# Mutations in a minibinder against salivary cystatin-L

The target was salivary cystatin-L from *Ixodes scapularis*.

Target sequence: TGVFGGYSERANHQANPEFLNLAHYATSTWSAQQPGKTHFDTVAEVVKVETQVVAGTNYRLTLKVAESTCELTSTYNKDTCLPKADAAHRTCTTVVFENLQGDKSVSPFECEAA

Starting binder sequence: VNKKDYELLERLVFEVGELRIESNIYENEKGELVLEILNSSVEEPGKIVNSNDIKAKSMAEVYRMIDKLHRFATEQYEVQVAAAQ

Structure prediction before any mutation:
């Protein structure tokens, strides 16, 4: 089979807690930069993780996200910034690029309507 | 990065599965280092499908980045092989 250059899905992605950590980093970081936001978004579920080798790694994340209880004036904490009780969940895709020096960049989230 | 002012110091080739990674190390007259990463298929090495330039602070950093990239590439290949079974 061809394994060249593309994204590969990580089977059993839930077994690696670093993918959940990355999802929270991407979600909190991106949501904090969006005009009109008052609260961080948080991760309700990591649906899929795909990886691609470049000069570093692209992580393509498919996530269920929701507005969290944490205001942007506070410090995001993945363990306490839970989804608001009435928050709509939405499925989004983003790419996090981690370069060979360890710097991360988060692409715009692309979300489907809930 | 424009390489016209740079001298090629070293070229390394790494292959795993169908992926070929060429790592070219450049230095300019000011001693600034650039690591050029070129990805292609093993079967068509002249057809570059991904190219990145990374400014580096030292040769030690360059080699650490190359080693890290080769580890990522090997892990990705292992994931792909496992998924195909």
């Amino acid at each position: 089979t061809g394994v060249f250059g593309g994204y590969s899905e990580r089977a059993n992605h839930q077994a690696n807690p670093e993918f959940l950590n990355l999802a929270h980093y991407a979600t909190s970081t991106w949501s904090a930069q969006q005009p009109g936001k008052t609260h961080f978004d948080t991760v309700a579920e990591v649906v899929k993780v795909e990886t691609q080798v470049v000069a570093g790694t692209n992580y393509r994340l498919t996530l269920k996200v929701a507005e969290s209880t944490c205001e942007l004036t506070s410090t995001y904490n993945k363990d306490t910034c839970l989804p608001k009780a009435d928050a709509a969940h939405r499925t989004c895709t983003t790419v996090v690029f981690e370069n060979l020096q360890g710097d991360k960049s988060v692409s715009p989230f692309e979300c489907e309507a809930a | 990065v424009n390489k016209k002012d740079y001298e090629l110091l070293e070229r390394l080739v790494f292959e795993v599965g169908e992926l070929r990674i060429e790592s070219n190390i450049y230095e300019n007259e000011k001693g600034e280092l650039v690591l050029e990463i070129l990805n292609s298929s093993v079967e068509e090495p002249g057809k570059i499908v991904n190219s990145n330039d990374i400014k580096a602070k030292s040769m030690a950093e360059v080699y650490r980045m190359i080693d890290k990239l080769h580890r990522f590439a090997t892990e990705q290949y292992e994931v792909q092989v496992a998924a195909a079974q």

All structures and binding outcomes described here were predicted by computation, and none was measured.

## Tyrosine in place of Gln80

Modeling suggested that, with tyrosine in place of Gln80, the binder lost affinity for the target. From the binder's helix, glutamine had hydrogen-bonded to target Ser8 and the Val3 backbone. Tyrosine reached target Gly2 and Phe4 instead, while binder Ser41 and Val49 lost touch with Phe4. The new ring may have disturbed the seating of Phe4. The starting design remained the parent sequence.

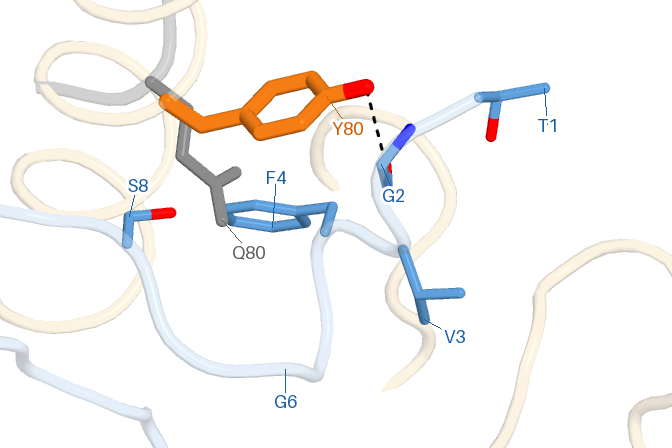
Tyrosine (orange) in place of binder Gln80 (gray), with target residues in blue, including Gly2, Val3, Phe4 and Ser8. These views use one predicted model apiece and draw its polar contacts as dashes; the text goes by what most predictions agree on, which may be fewer bonds.

## Glutamine in place of Leu69

Once glutamine stood in place of Leu69, the binder was predicted to bind more tightly. Leucine at this helix position had simply rested against target Leu100. Glutamine kept that contact and added hydrogen bonds to the backbone of target Val54 and Gly56, while binder Asn39 also bonded to the Val54 backbone. An amide can pair with a loop's backbone groups as leucine cannot, which probably explained the gain. Gln69 was carried forward.

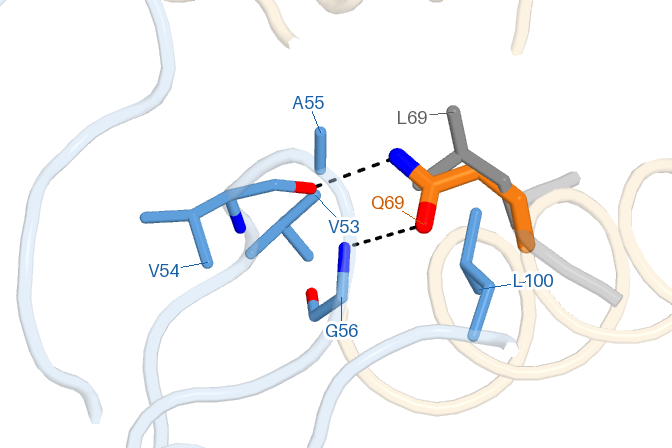
Glutamine in place of binder Leu69, with target Val54, Gly56 and Leu100.

## Isoleucine in place of Ser41

With isoleucine in place of Ser41, the modeled binder held the target about as tightly as the parent sequence did. Serine, on the third strand, had no steady target contact in this parent, whereas isoleucine met target Phe4. That hydrophobic contact came with mixed changes elsewhere and brought no net benefit, so Ser41 stayed.

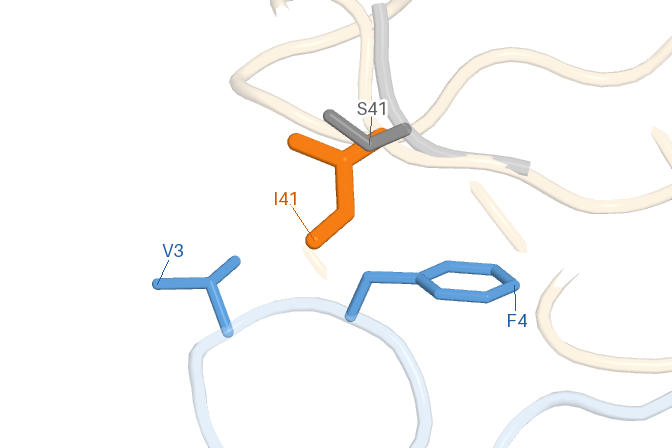
Isoleucine in place of binder Ser41, with target Val3 and Phe4.

## Alanine in place of Met65

The predicted complex with alanine in place of Met65 was about as tight as that of the parent sequence. Methionine had stretched from the helix to target Leu100 and Gln101, but alanine only grazed Leu100. The long side chain apparently contributed less than its contacts suggested. The mutation was not kept.

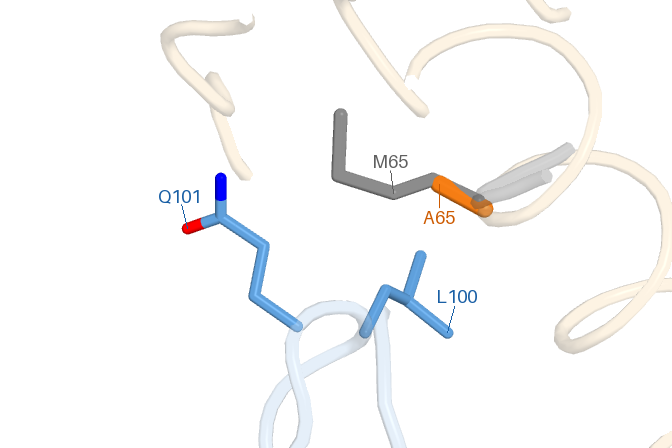
Alanine in place of binder Met65, with target Leu100 and Gln101.

## Isoleucine in place of Ala73

With isoleucine in place of Ala73, the mutant's computed affinity decreased. Alanine on the helix had only brushed target Val53. Isoleucine reached target Phe4, but the binder shifted, separating its Leu19 from target Val53 and its Ile37 from target Ala55 and Leu100. The branched side chain was probably too bulky for the original fit, and Ala73 was retained.

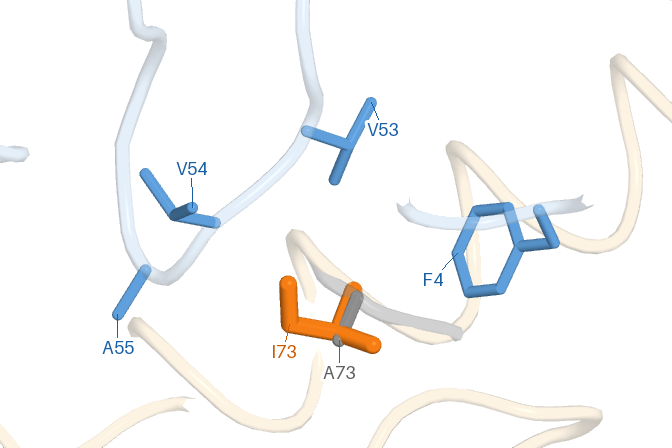
Isoleucine in place of binder Ala73, with the old binder overlaid on the new pose beside target Phe4, Val53, Val54 and Ala55.

## Tyrosine in place of Leu19

As far as predicted binding went, tyrosine in place of Leu19 was neutral. Leucine on the second strand had touched target Phe4 and Val53, and tyrosine kept only Phe4. New contacts elsewhere, including a hydrogen bond from binder Glu18 to the target's Gly2 backbone, may have offset the loss. The parent sequence was unchanged.

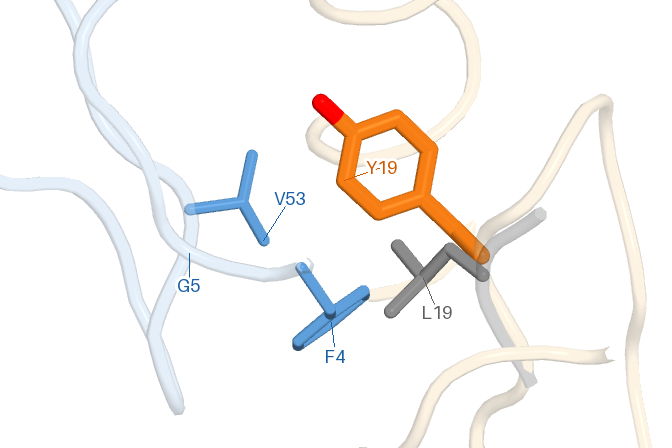
Tyrosine in place of binder Leu19, with target Phe4, Gly5 and Val53.

## Serine in place of Asn52

Modeling suggested that, with serine in place of Asn52, the binder gained affinity. Both residues, on the fourth strand, made only glancing contact with target Ala55, so the local contacts did not explain the result. Farther away, binder Glu18 met target Phe4 and binder Phe72 met target Gly56 and Leu100, while some other contacts lapsed. Ser52 joined Gln69 in the parent sequence.

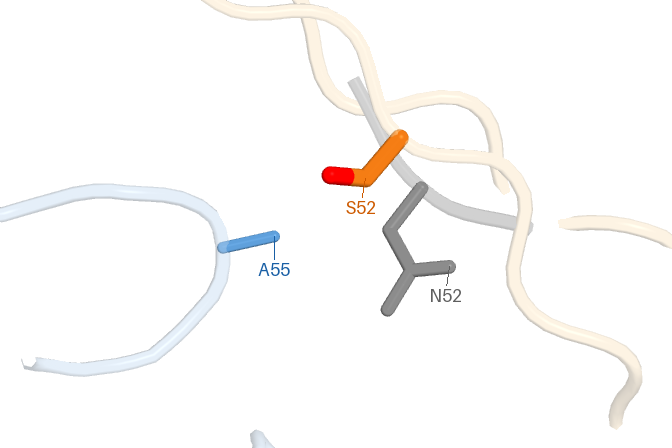
Serine in place of binder Asn52, with target Ala55.

## Serine in place of Gln76

Once serine stood in place of Gln76, the modeled binder probably bound more loosely. Glutamine had extended from the helix to lie against target Thr51 and Val53, hydrogen-bonding to Ser8 and to the side chain and backbone of Thr51. Serine scarcely reached Val53 and seemed too short to fill this space. Gln76 stayed.

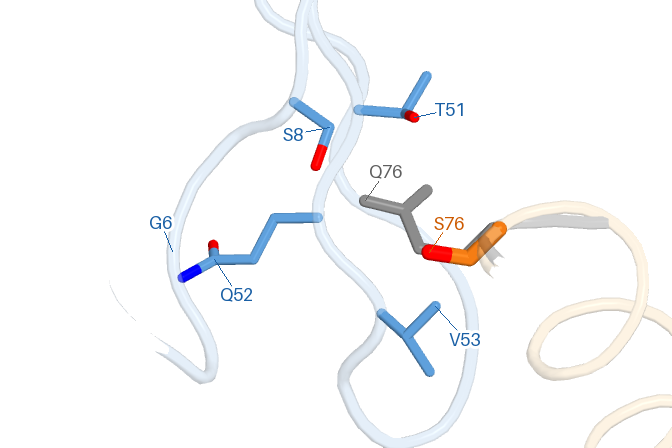
Serine in place of binder Gln76, with target Ser8, Thr51 and Val53.

## Tryptophan in place of Asn39

With tryptophan in place of Asn39, the binder was expected to hold the target more loosely than the parent sequence did. This third-strand position traded a hydrogen bond to the target's Val54 backbone for contact with Phe4, Val53 and Val54. Binder Ile37 meanwhile parted from target Ala55 and Leu100, suggesting that the large ring gained contacts at a neighbor's expense. The mutant was set aside.

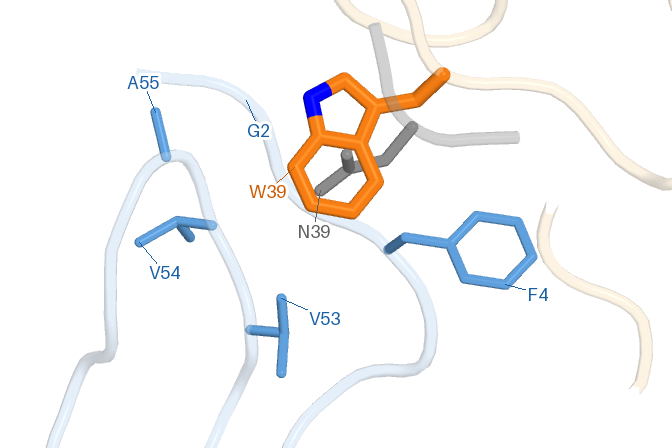
Tryptophan in place of binder Asn39, with target Phe4, Val53 and Val54.

## Leucine in place of Gln80

The modeled complex with leucine in place of Gln80 was likely no tighter or looser than that of the parent sequence. Leucine gave up glutamine's hydrogen bond to target Ser8 and leaned against target Gly2. That bond therefore appeared dispensable, although Gln80 was kept.

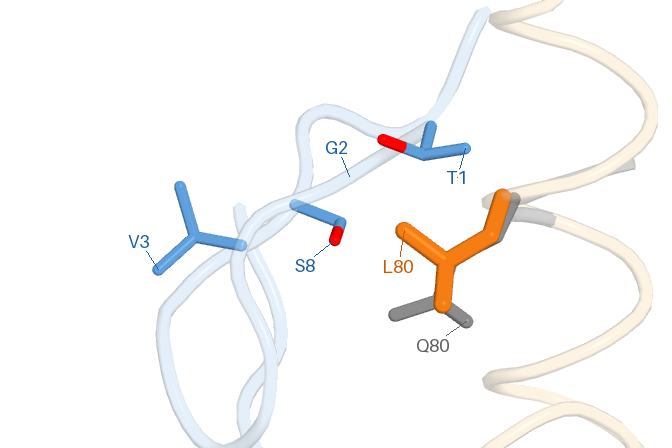
Leucine in place of binder Gln80, with target Gly2, Val3 and Ser8.

## Phenylalanine in place of Glu18

With phenylalanine in place of Glu18, the mutant's predicted affinity decreased. Glutamate, in a binder loop, had lain against target Phe4, whereas phenylalanine met Thr1 and Gly2 at the target's amino terminus. Binder Ser41 also left target Phe4 and bonded to the Gly2 backbone. The ring may have drawn this segment into a less favorable arrangement. Glu18 remained.

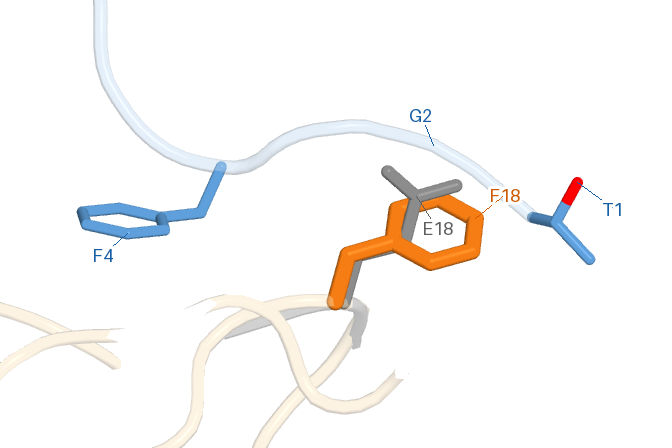
Phenylalanine in place of binder Glu18, with target Thr1, Gly2 and Phe4.

## Leucine in place of Phe72

For predicted binding, leucine in place of Phe72 was beneficial. Phenylalanine on the helix had touched target Gly56, Thr57, Glu98 and Leu100, and leucine retained only Gly56. The lost contacts offered no direct explanation, though a smaller, more flexible side chain may have fitted more comfortably beside the target's loop. Leu72 was carried forward with Ser52 and Gln69.

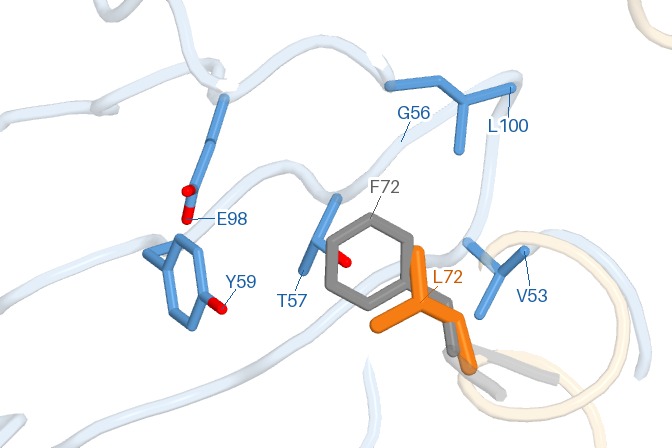
Leucine in place of binder Phe72, with target Gly56, Thr57, Glu98 and Leu100.

## Arginine in place of Ser41

Modeling suggested that, with arginine in place of Ser41, the binder retained its affinity. Serine touched target Phe4 in this parent sequence, and arginine did too, while binder Glu18 gained contact with Phe4 and binder Val49 lost it. Arginine can lie favorably against an aromatic ring, but it gave no advantage here and was not kept.

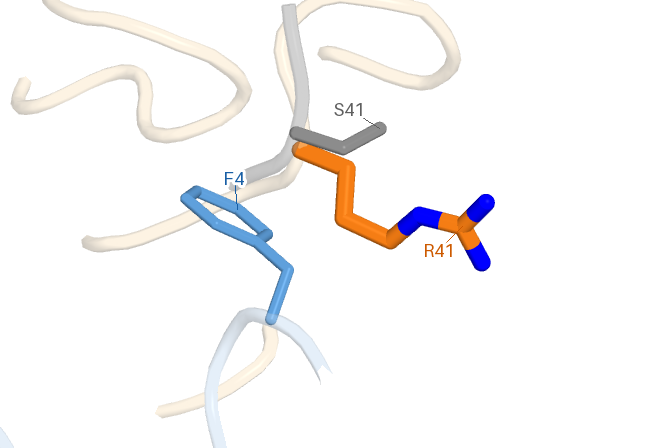
Arginine in place of binder Ser41, with target Phe4.

## Histidine in place of Gln80

Once histidine stood in place of Gln80, the binder was predicted to bind slightly more loosely. Hydrogen bonds to target Ser8 and the Val3 backbone gave way to bonds with the backbone of Gly2 and Phe4. Like tyrosine, histidine lay against target Phe4 while binder Ser41 and Val49 lost it, again suggesting that a ring here unsettled Phe4. The parent sequence kept Gln80.

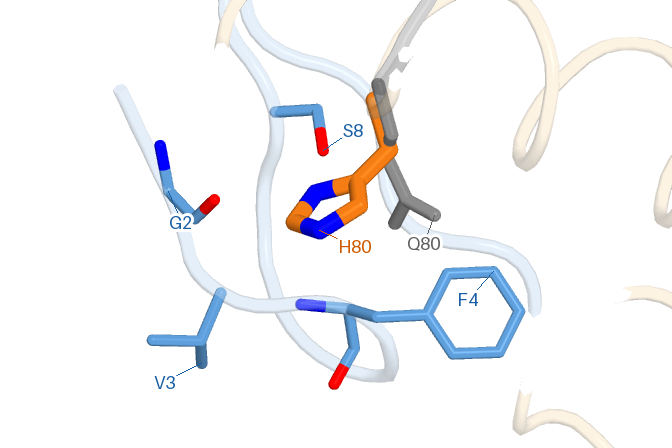
Histidine in place of binder Gln80, with target Gly2, Val3, Phe4 and Ser8.

## Proline in place of Ser41

With proline in place of Ser41, the modeled binder held on about as tightly as the parent sequence did. Proline preserved serine's contact with target Phe4. Although it often disrupts strands, it was tolerated like isoleucine and arginine, implying that this position demanded little of its side chain. Ser41 was left in place.

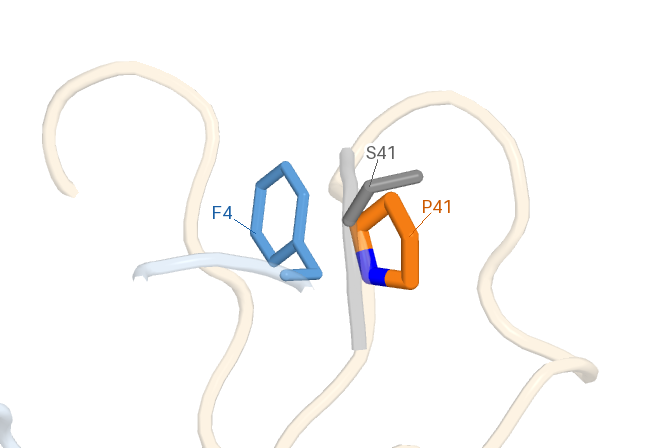
Proline in place of binder Ser41, with target Phe4.

## Glutamate in place of Gln80

The complex with glutamate in place of Gln80 was computed to be about as tight as that of the parent sequence. Glutamate lost the hydrogen bonds to target Val3 and Ser8 and only skimmed Ser8. As with leucine, losing such bonds seemed to cost little when no ring intruded on target Phe4. The mutation was not carried forward.

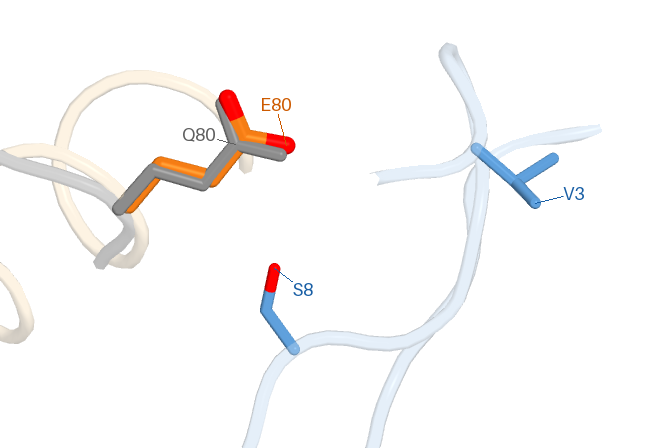
Glutamate in place of binder Gln80, with target Val3 and Ser8.

## Isoleucine in place of Asn39

With isoleucine in place of Asn39, the mutant's predicted affinity was maintained. Hydrophobic contact with target Val53 and Val54 replaced the hydrogen bond to the Val54 backbone, apparently an even exchange. Unlike tryptophan, isoleucine left binder Ile37 against the target. Asn39 stayed in the parent sequence.

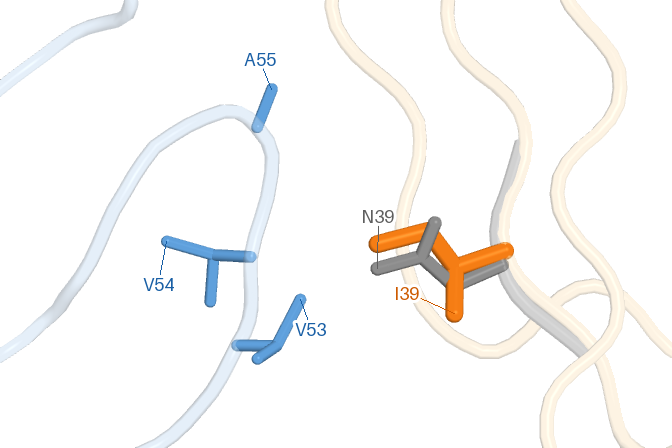
Isoleucine in place of binder Asn39, with target Val53, Val54 and Ala55.

## Leucine in place of Gln76

As far as computed binding went, leucine in place of Gln76 was neutral. Leucine lost the hydrogen bonds to target Ser8 and Thr51 but remained against Val53, which serine had hardly reached. Although those mutants had different parents, the comparison suggested that covering Val53 mattered more than hydrogen bonding. Gln76 was retained.

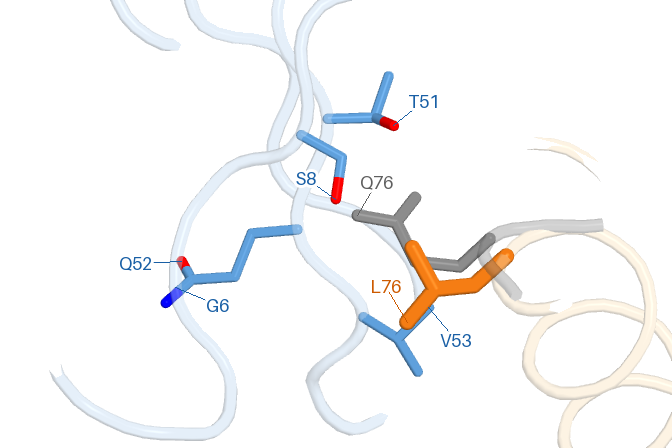
Leucine in place of binder Gln76, with target Ser8, Thr51 and Val53.

## The resulting binder

The best design carried serine in place of Asn52, glutamine in place of Leu69 and leucine in place of Phe72. Its interface was modeled with confidence, and its predicted binding was far better than that of the starting design.

Final binder sequence: VNKKDYELLERLVFEVGELRIESNIYENEKGELVLEILNSSVEEPGKIVNSSDIKAKSMAEVYRMIDKQHRLATEQYEVQVAAAQ

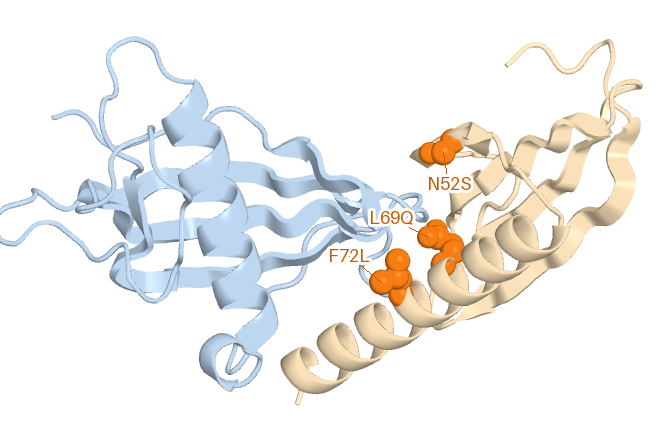
The whole final complex, with the target in pale blue, the binder in pale orange and the side chains that differ from the start as orange spheres.

## What the predictions favored against cystatin-L

The predictions favored a close, uncrowded fit around the target's Val53 to Gly56 segment. On the binder's helix, this meant glutamine at 69 to hydrogen-bond with the target backbone, leucine rather than phenylalanine at 72, a small residue at 73, and probably enough length at 76 to cover target Val53. On the strands, serine was preferred to asparagine at 52 for unclear reasons, and either asparagine or isoleucine served at 39.

Around this center, binder Leu19, Ser41 and Val49 cradled target Phe4, while binder Lys55, Glu61, Met65 and Lys68 met the loop bearing target Leu100 and Gln101. Binder positions 19, 41 and 65 tolerated the mutations tried without benefiting from them.

The changes to avoid were aromatic rings at binder positions 18, 39 and 80, and the bulk of isoleucine at 73. Each made new contacts with the target's amino-terminal segment, but each also displaced existing ones and lowered predicted affinity.